Student: The target is a host attachment protein from Acetobacteraceae, possibly a single domain of it: MSKGTTWYVVADGGKARILAGDADNLRTLQHFDASGHGDTDEDASAGTSQLKAPKSDPHDQSKSHFAKQVAARLNEAVRTGKVDEIVLAAPAHMLHDIREALDKAASAKLGKSLSKDLTNTPEHDLAAHFA

The starting binder is a nanobody: QLQLVETGGGLVKPGGSLRLSCVVSGFTVNDYEMAWVRQAPGKELEWVSSISEGGGSTYYEDSVKGRFTISTDNAKNTLYLQMSSLKPEDTAVYYCARASEWYDPGDDPYAHWGQGTQVTVSS

Computed backbone of the complex, before any changes:
Amino acid sequence: MSKGTTWYVVADGGKARILAGDADNLRTLQHFDASGHGDTDEDASAGTSQLKAPKSDPHDQSKSHFAKQVAARLNEAVRTGKVDEIVLAAPAHMLHDIREALDKAASAKLGKSLSKDLTNTPEHDLAAHFA
Amino acid sequence: QLQLVETGGGLVKPGGSLRLSCVVSGFTVNDYEMAWVRQAPGKELEWVSSISEGGGSTYYEDSVKGRFTISTDNAKNTLYLQMSSLKPEDTAVYYCARASEWYDPGDDPYAHWGQGTQVTVSS
């Protein structure tokens, strides 16, 4: 009966959850953390990062690396047809950084965003915040 | 009707301290996420620090962690940024900003801004 798949993303600067469902029945699909799940961010095979975090480009350092990680997951999900609408909840600076890092296809799937850090809100309490 | 007014900027030597104030009117400071955003000469706007509604969580850009402290005083309806160990790289116009609670696609999360106050860190 649904018109498409909606993902709800709750994030802050260091952790995020992706949830699916509707306002009364959200279920966590994925949880990830900038520092708690594999503390070596350069071991990924994506063929980009080297050992040391760069300090040569202030613009890159002014944007959250974690926001780019969250955006990359959403970009992939849209590209592979897994999601039709994205609702974000995060502090405003993270909302800004995530939205800046979304590609055009993922940006076209954005619904409304909520400026609130819900990363510590239990799953059963999240739906009321999105109503 | 909504008004945010920053004060407390000035000229300070490296290693010095300043406290910025943002007096708000038209809303209660603790009812919304508040932020400090800065713009150095020739640079884009850079988020510095935020405090959640209710004051329960604070967030800092990496280069200011441990040196800057964001806080509110609800009785004075004022947002503060205590800056210490100031560096020449902190030279910027500092703006007080309020986030909206909900955003449509394409809206800027910071919808309300003050006029800014100049901070200059120089020998």

With residues numbered sequentially along each chain rather than by an antibody scheme, how does it sit?

Tutor: Its CDR3 runs along a target loop, where binder E101 and Y103 pair backbone to backbone with target S115 and S113, and binder W102 lies against target K112, S113, L114 and F130. Binder E33, W47, Y59, P109 and Y110 gather around the start of a target helix, from P91 to H96. Binder E53 forms a salt bridge with target K116. These structures, and every rise, fall or lack of change in affinity, are computed rather than measured.

Student: What does S50N do in CDR2?

Tutor: Predicted affinity decreases. S50 only grazes target H93, and the mutant cannot be placed reliably. There may be too little room for asparagine. The starting design remains the current lead.

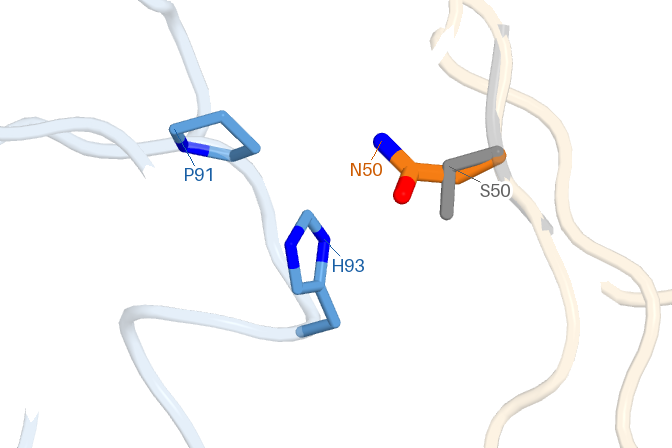
S50N overlaid on the earlier pose near target P91 and H93, with the old side chain gray, the new one orange and target residues blue. Here and below, any dashes link polar atoms that lie close in one sampled model; the text counts only contacts that most of the models share.

Student: And P109E, in CDR3?

Tutor: Predicted affinity increases, and this mutant becomes the current lead. Proline rests against target A92 and H96. Glutamate keeps both contacts, reaches target L95, hydrogen-bonds to H96 and forms a salt bridge with target R99. An acid probably suits this spot because it can engage polar side chains that proline cannot bond with.

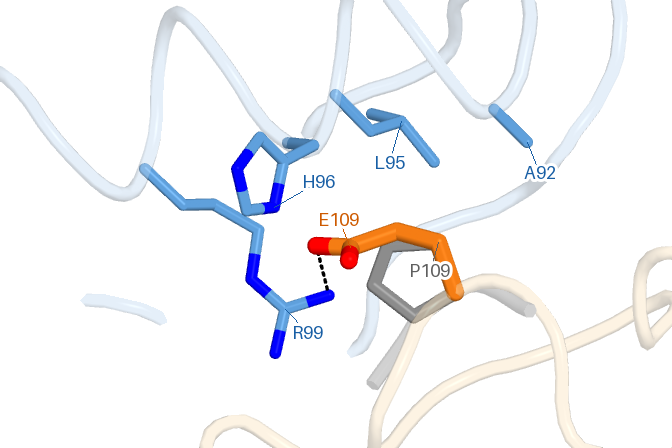
P109E beside target A92, L95, H96 and R99.

Student: With E109 in place, what about E33K in CDR1?

Tutor: It brings a large decrease in predicted affinity. E33 lies against target P91 and A92 and hydrogen-bonds to the A92 backbone and to target S115. The mutant has no dependable pose, but lysine cannot accept hydrogen bonds as glutamate does, which may explain the loss.

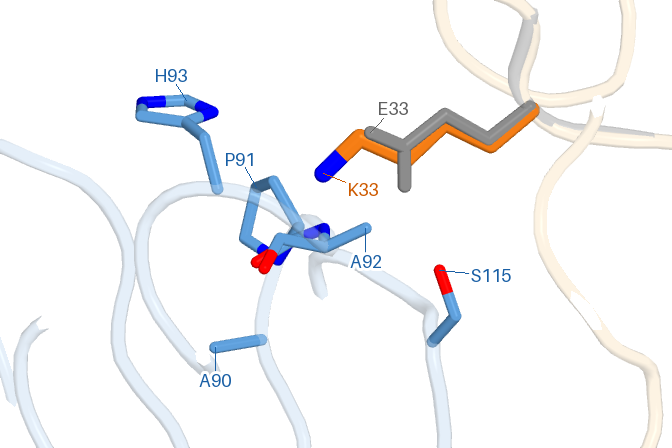
E33K superimposed on the earlier pose, with target A90, P91, A92, H93 and S115.

Student: How does Y110R fare in CDR3?

Tutor: Predicted affinity decreases sharply. The tyrosine sits against target A92, while the arginine mutant's placement is uncertain. A flexible, charged side chain is plausibly a poor substitute for a ring covering that small nonpolar residue.

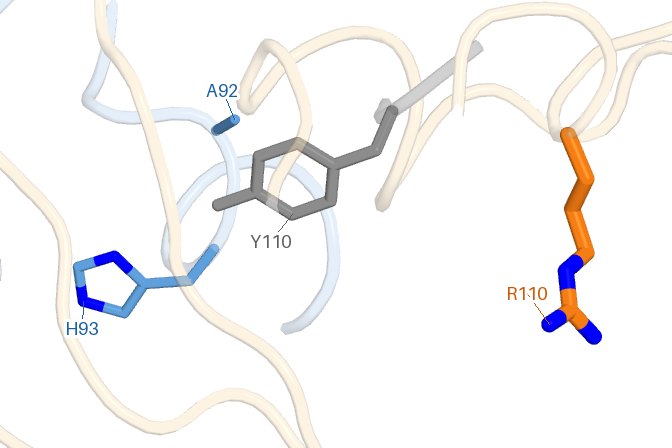
Y110R laid over the earlier pose, next to target A92 and H93.

Student: What happens with E33W+D104E+E109L?

Tutor: Predicted affinity decreases greatly, and no trustworthy pose emerges. The swaps remove the E33 carboxylate that bonds to target A92 and S115, and the E109 carboxylate that engages target H96 and R99. They also alter CDR3 residue D104, whose backbone bonds to R99. Losing the two acids is a likely cause, but no single swap can be blamed.

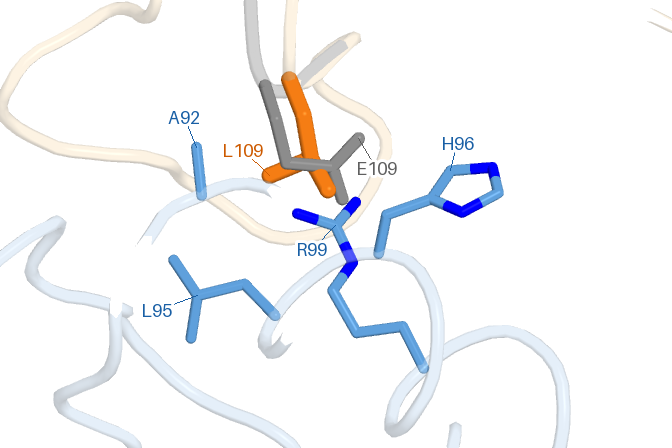
E109L with target A92, L95, H96 and R99.

Student: What about W102M?

Tutor: Predicted affinity is essentially unchanged, so the current lead keeps tryptophan. Methionine holds on to target K112 and L114 but gives up S113 and F130. That suggests a smaller hydrophobic side chain can cover the part of this patch that matters.

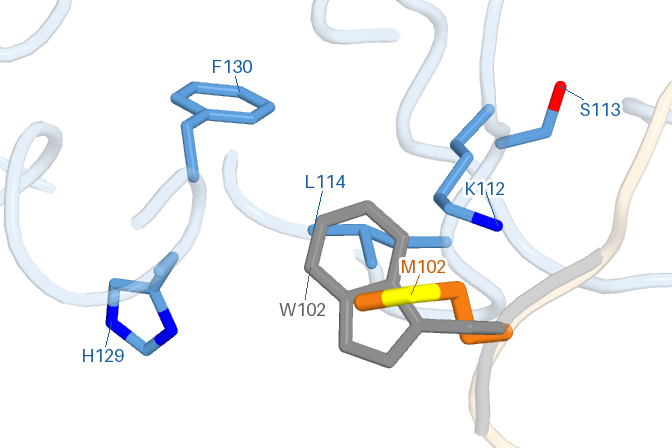
W102M among target K112, S113, L114, H129 and F130.

Student: And P105W, further along CDR3?

Tutor: There is a steep decrease in predicted affinity. P105 nestles against target L110 and G111, and its backbone bonds to target R99. The mutant cannot be positioned with confidence. Tryptophan may be too bulky, or the loop may need proline's rigidity.

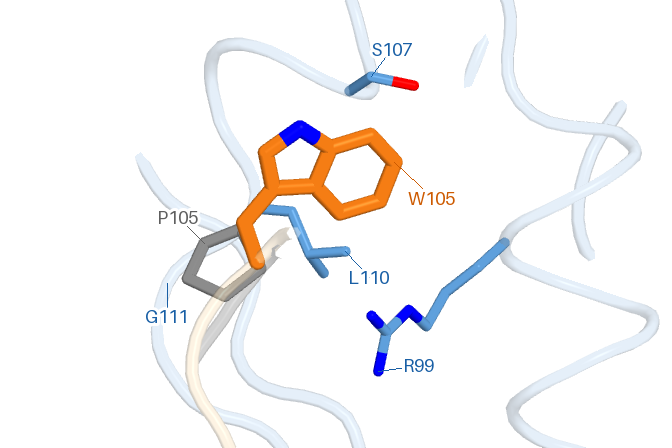
P105W near target R99, S107, L110 and G111.

Student: What does E53W do in CDR2?

Tutor: Predicted affinity decreases. Tryptophan leans against target K116 where glutamate makes a salt bridge. Binder E101 picks up a salt bridge to that lysine, but apparently this does not make up for the swap.

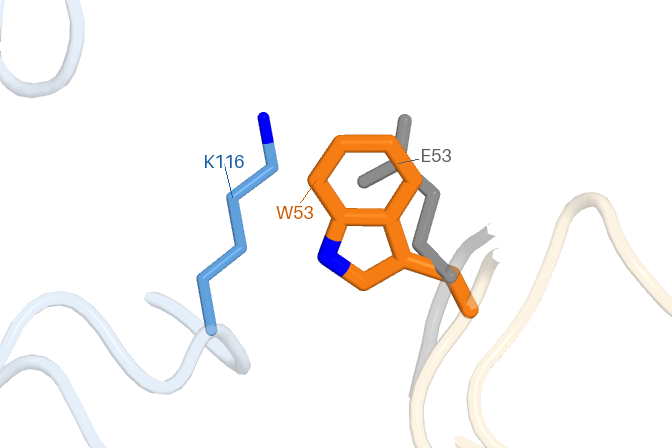
E53W beside target K116.

Student: How about Y110V?

Tutor: Predicted affinity decreases by a wide margin, with no reliable pose. Valine is nonpolar, but it is probably too short to replace the ring's contact with target A92.

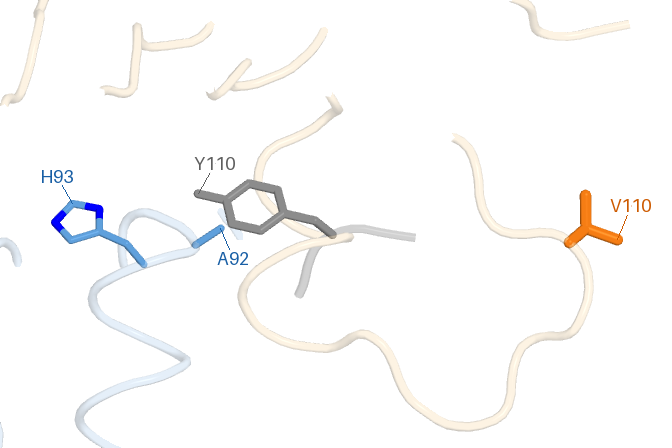
Y110V overlaid on the earlier pose, with target A92 and H93.

Student: And D104I?

Tutor: This swap decreases predicted affinity. The backbone hydrogen bond from D104 to target R99 disappears, and isoleucine only brushes target R99 and K112. Binder P105 also loses touch with target G111, so the branched hydrophobic side chain may shift this stretch of CDR3.

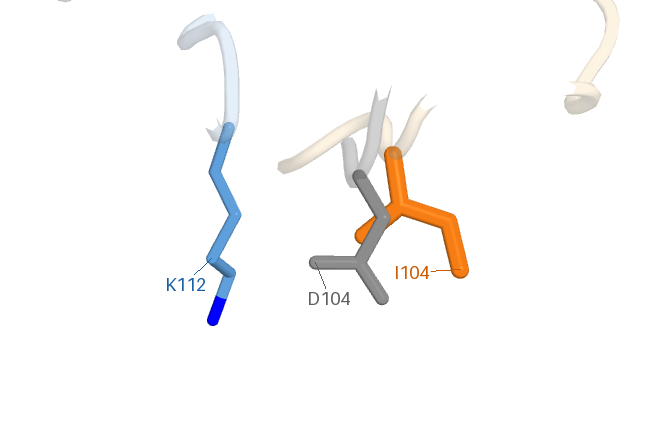
D104I near target K112.

Student: What comes of A99V, at the base of the binder's CDR3?

Tutor: A large decrease in predicted affinity. The alanine makes only glancing contact with target A92 and S115, and the mutant has no convincing placement. The contacts explain little here, though the space may be too tight for valine.

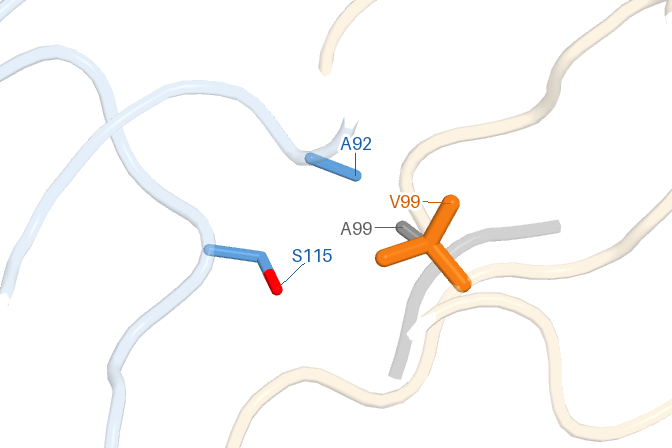
A99V with target A92 and S115.

Student: What does Y103F do?

Tutor: It increases predicted affinity and joins P109E in the current lead. The ring still touches target L95 and S113, and the backbone pairing with S113 holds, but contact shifts from target S115 to R99. Binder S100 gains a backbone hydrogen bond to S115, and binder W102 reaches target V87. Meanwhile binder E33 loses its bond to S115, and binder D104 its bond to R99. Removing the hydroxyl may let the loop settle more favorably overall.

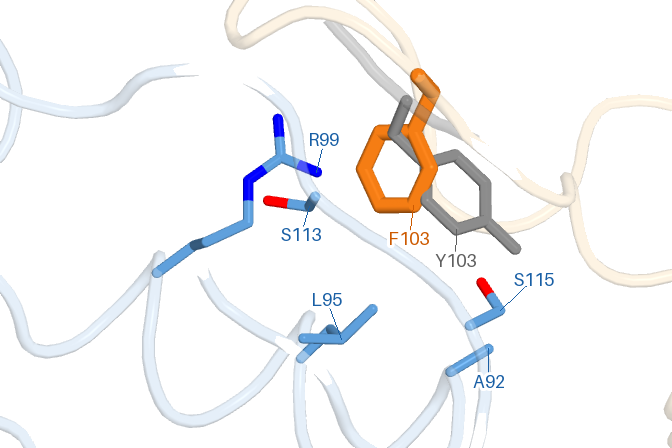
Y103F among target A92, L95, R99, S113 and S115.

Student: On that background, what about E101V?

Tutor: Predicted affinity decreases. Either residue pairs with the backbone of target S115. Elsewhere, binder E33 regains its bond to S115 and binder W102 loses target V87. That exchange does not clearly account for the result.

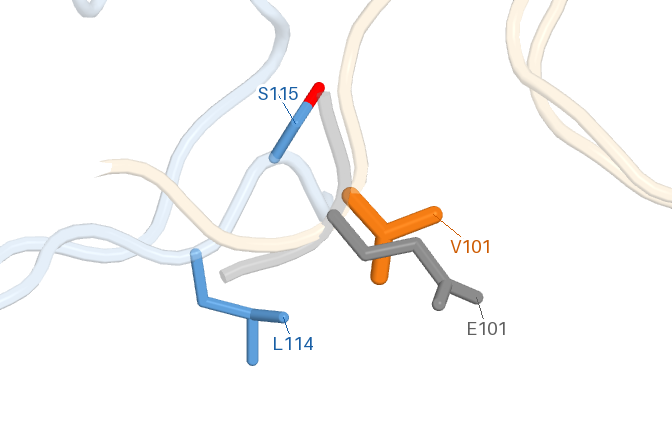
E101V alongside target L114 and S115.

Student: And Y110I?

Tutor: Predicted affinity decreases steeply. In the current lead, Y110 touches target A92 and hydrogen-bonds to the backbone of target H93, whereas the mutant's pose is unresolved. With arginine, valine and isoleucine all faring badly, the position seems to need tyrosine's ring, its hydroxyl or both.

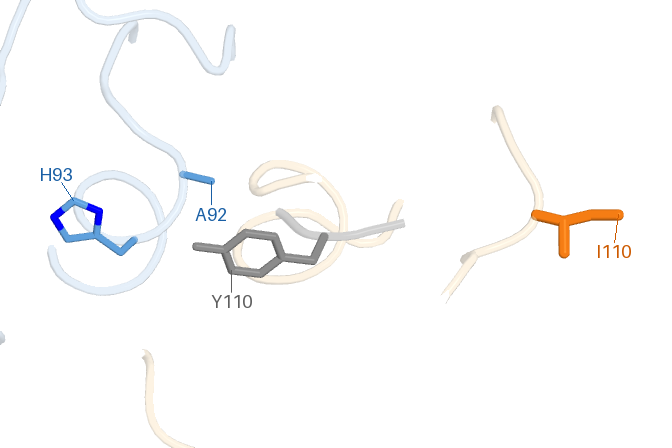
Y110I superimposed on the earlier pose beside target A92 and H93.

Student: How does D107E fare in CDR3?

Tutor: Predicted affinity holds about level, and D107 stays. Both acids bond to target R99 through their backbone, so the extra side-chain length probably matters little.

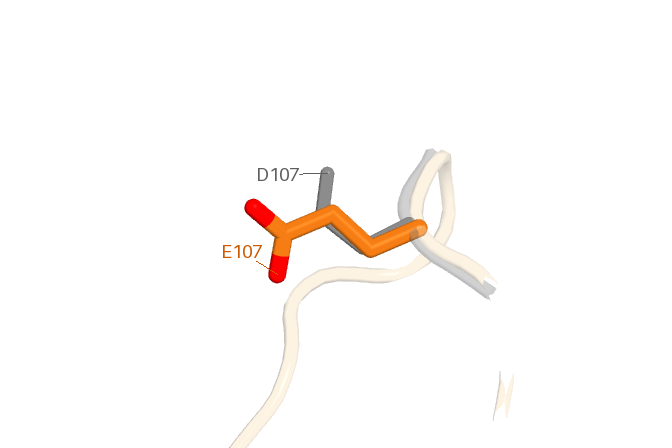
D107E, with no target residue close enough to be drawn.

Student: What about E33H?

Tutor: The result is a large decrease in predicted affinity. E33 still rests on target P91 and A92 and bonds to the A92 backbone, while the histidine mutant cannot be placed reliably. Backbone amides at the start of a helix often welcome a carboxylate, which histidine, lysine and tryptophan all lack.

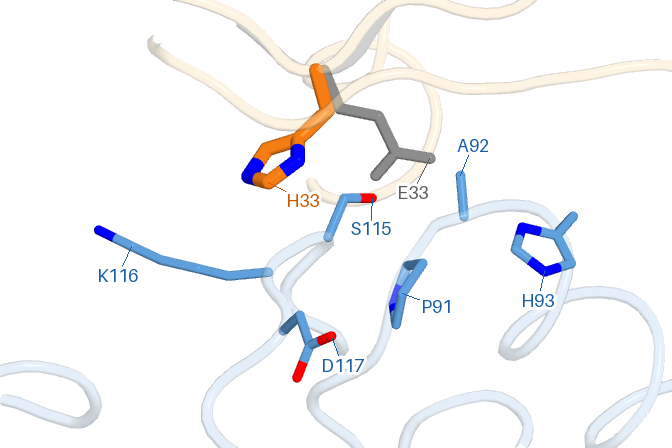
E33H laid over the earlier pose, with target P91, A92, H93, S115, K116 and D117.

Student: What happens with E53D+E101V+F103V?

Tutor: Predicted affinity increases, and all three swaps enter the current lead. D53 keeps the salt bridge to target K116, and V101 and V103 keep their backbone pairing with target S115 and S113. The ring's contacts with target L95, R99 and S113 go, as do those of binder W102 with target V87 and binder P105 with target L110. Binder D104 regains its backbone bond to R99. Valines favor an extended backbone, which might help the pairing, but E101V alone decreases predicted affinity. The gain could come from either of the other swaps or from the combination.

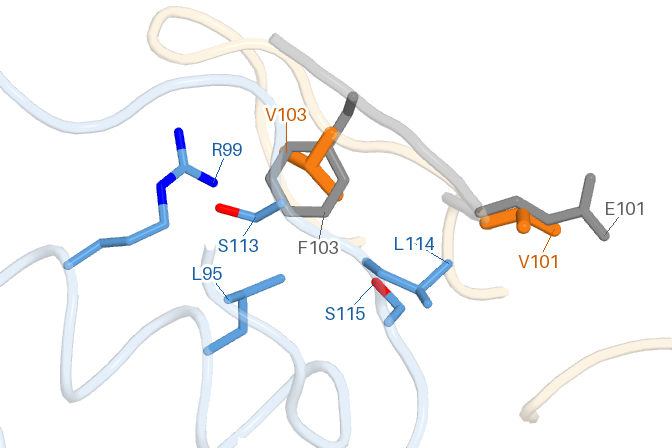
E101V+F103V with target L95, R99, S113, L114 and S115.

Student: And E33D?

Tutor: Predicted affinity stays about the same, so E33 is retained. Aspartate loses the close packing against target P91 and A92 but preserves the hydrogen bond to the A92 backbone. This suggests that the carboxylate matters more than the length of the side chain.

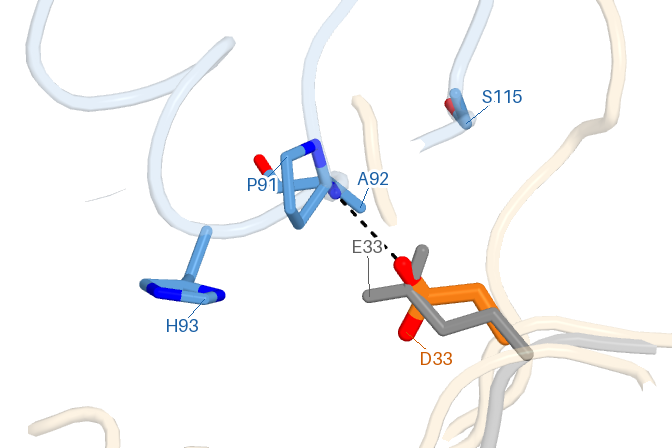
E33D near target P91, A92, H93 and S115.

Student: Which design comes out best overall?

Tutor: The one carrying E53D+E101V+Y103V+P109E relative to the start. Its predicted affinity is far higher, and its interface is modelled with confidence. Its sequence is: QLQLVETGGGLVKPGGSLRLSCVVSGFTVNDYEMAWVRQAPGKELEWVSSISDGGGSTYYEDSVKGRFTISTDNAKNTLYLQMSSLKPEDTAVYYCARASVWVDPGDDEYAHWGQGTQVTVSS

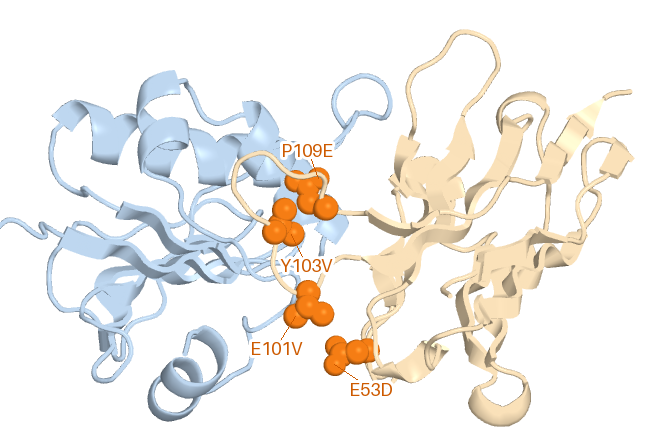
The whole final complex, with the target pale blue, the binder pale orange and the side chains that differ from the start shown as orange spheres.

Student: So what does this target want from a binder?

Tutor: The predictions favor three well-placed acids: glutamate or aspartate at binder position 33 for the backbone of target A92, an acid at 53 for target K116, and glutamate at 109 for target H96 and R99. They also favor tyrosine at binder 110, against target A92 and H93. Binder W47 and Y59 touch H93 too, though no swap tests them.

Along target S113 to S115, the modelled interface relies on backbone pairing from binder 101 and 103, where valines do well together in the company of D53. Between them, position 102 takes a hydrophobic side chain, with tryptophan and methionine about equal, while 107 accepts either acid.

The predictions argue against removing the acid at binder 33 or 53, replacing Y110 with an aliphatic or basic residue, and adding bulk at S50 or A99. They also favor keeping binder D104 and P105, where larger hydrophobic residues may disturb the loop that meets target R99 and G111.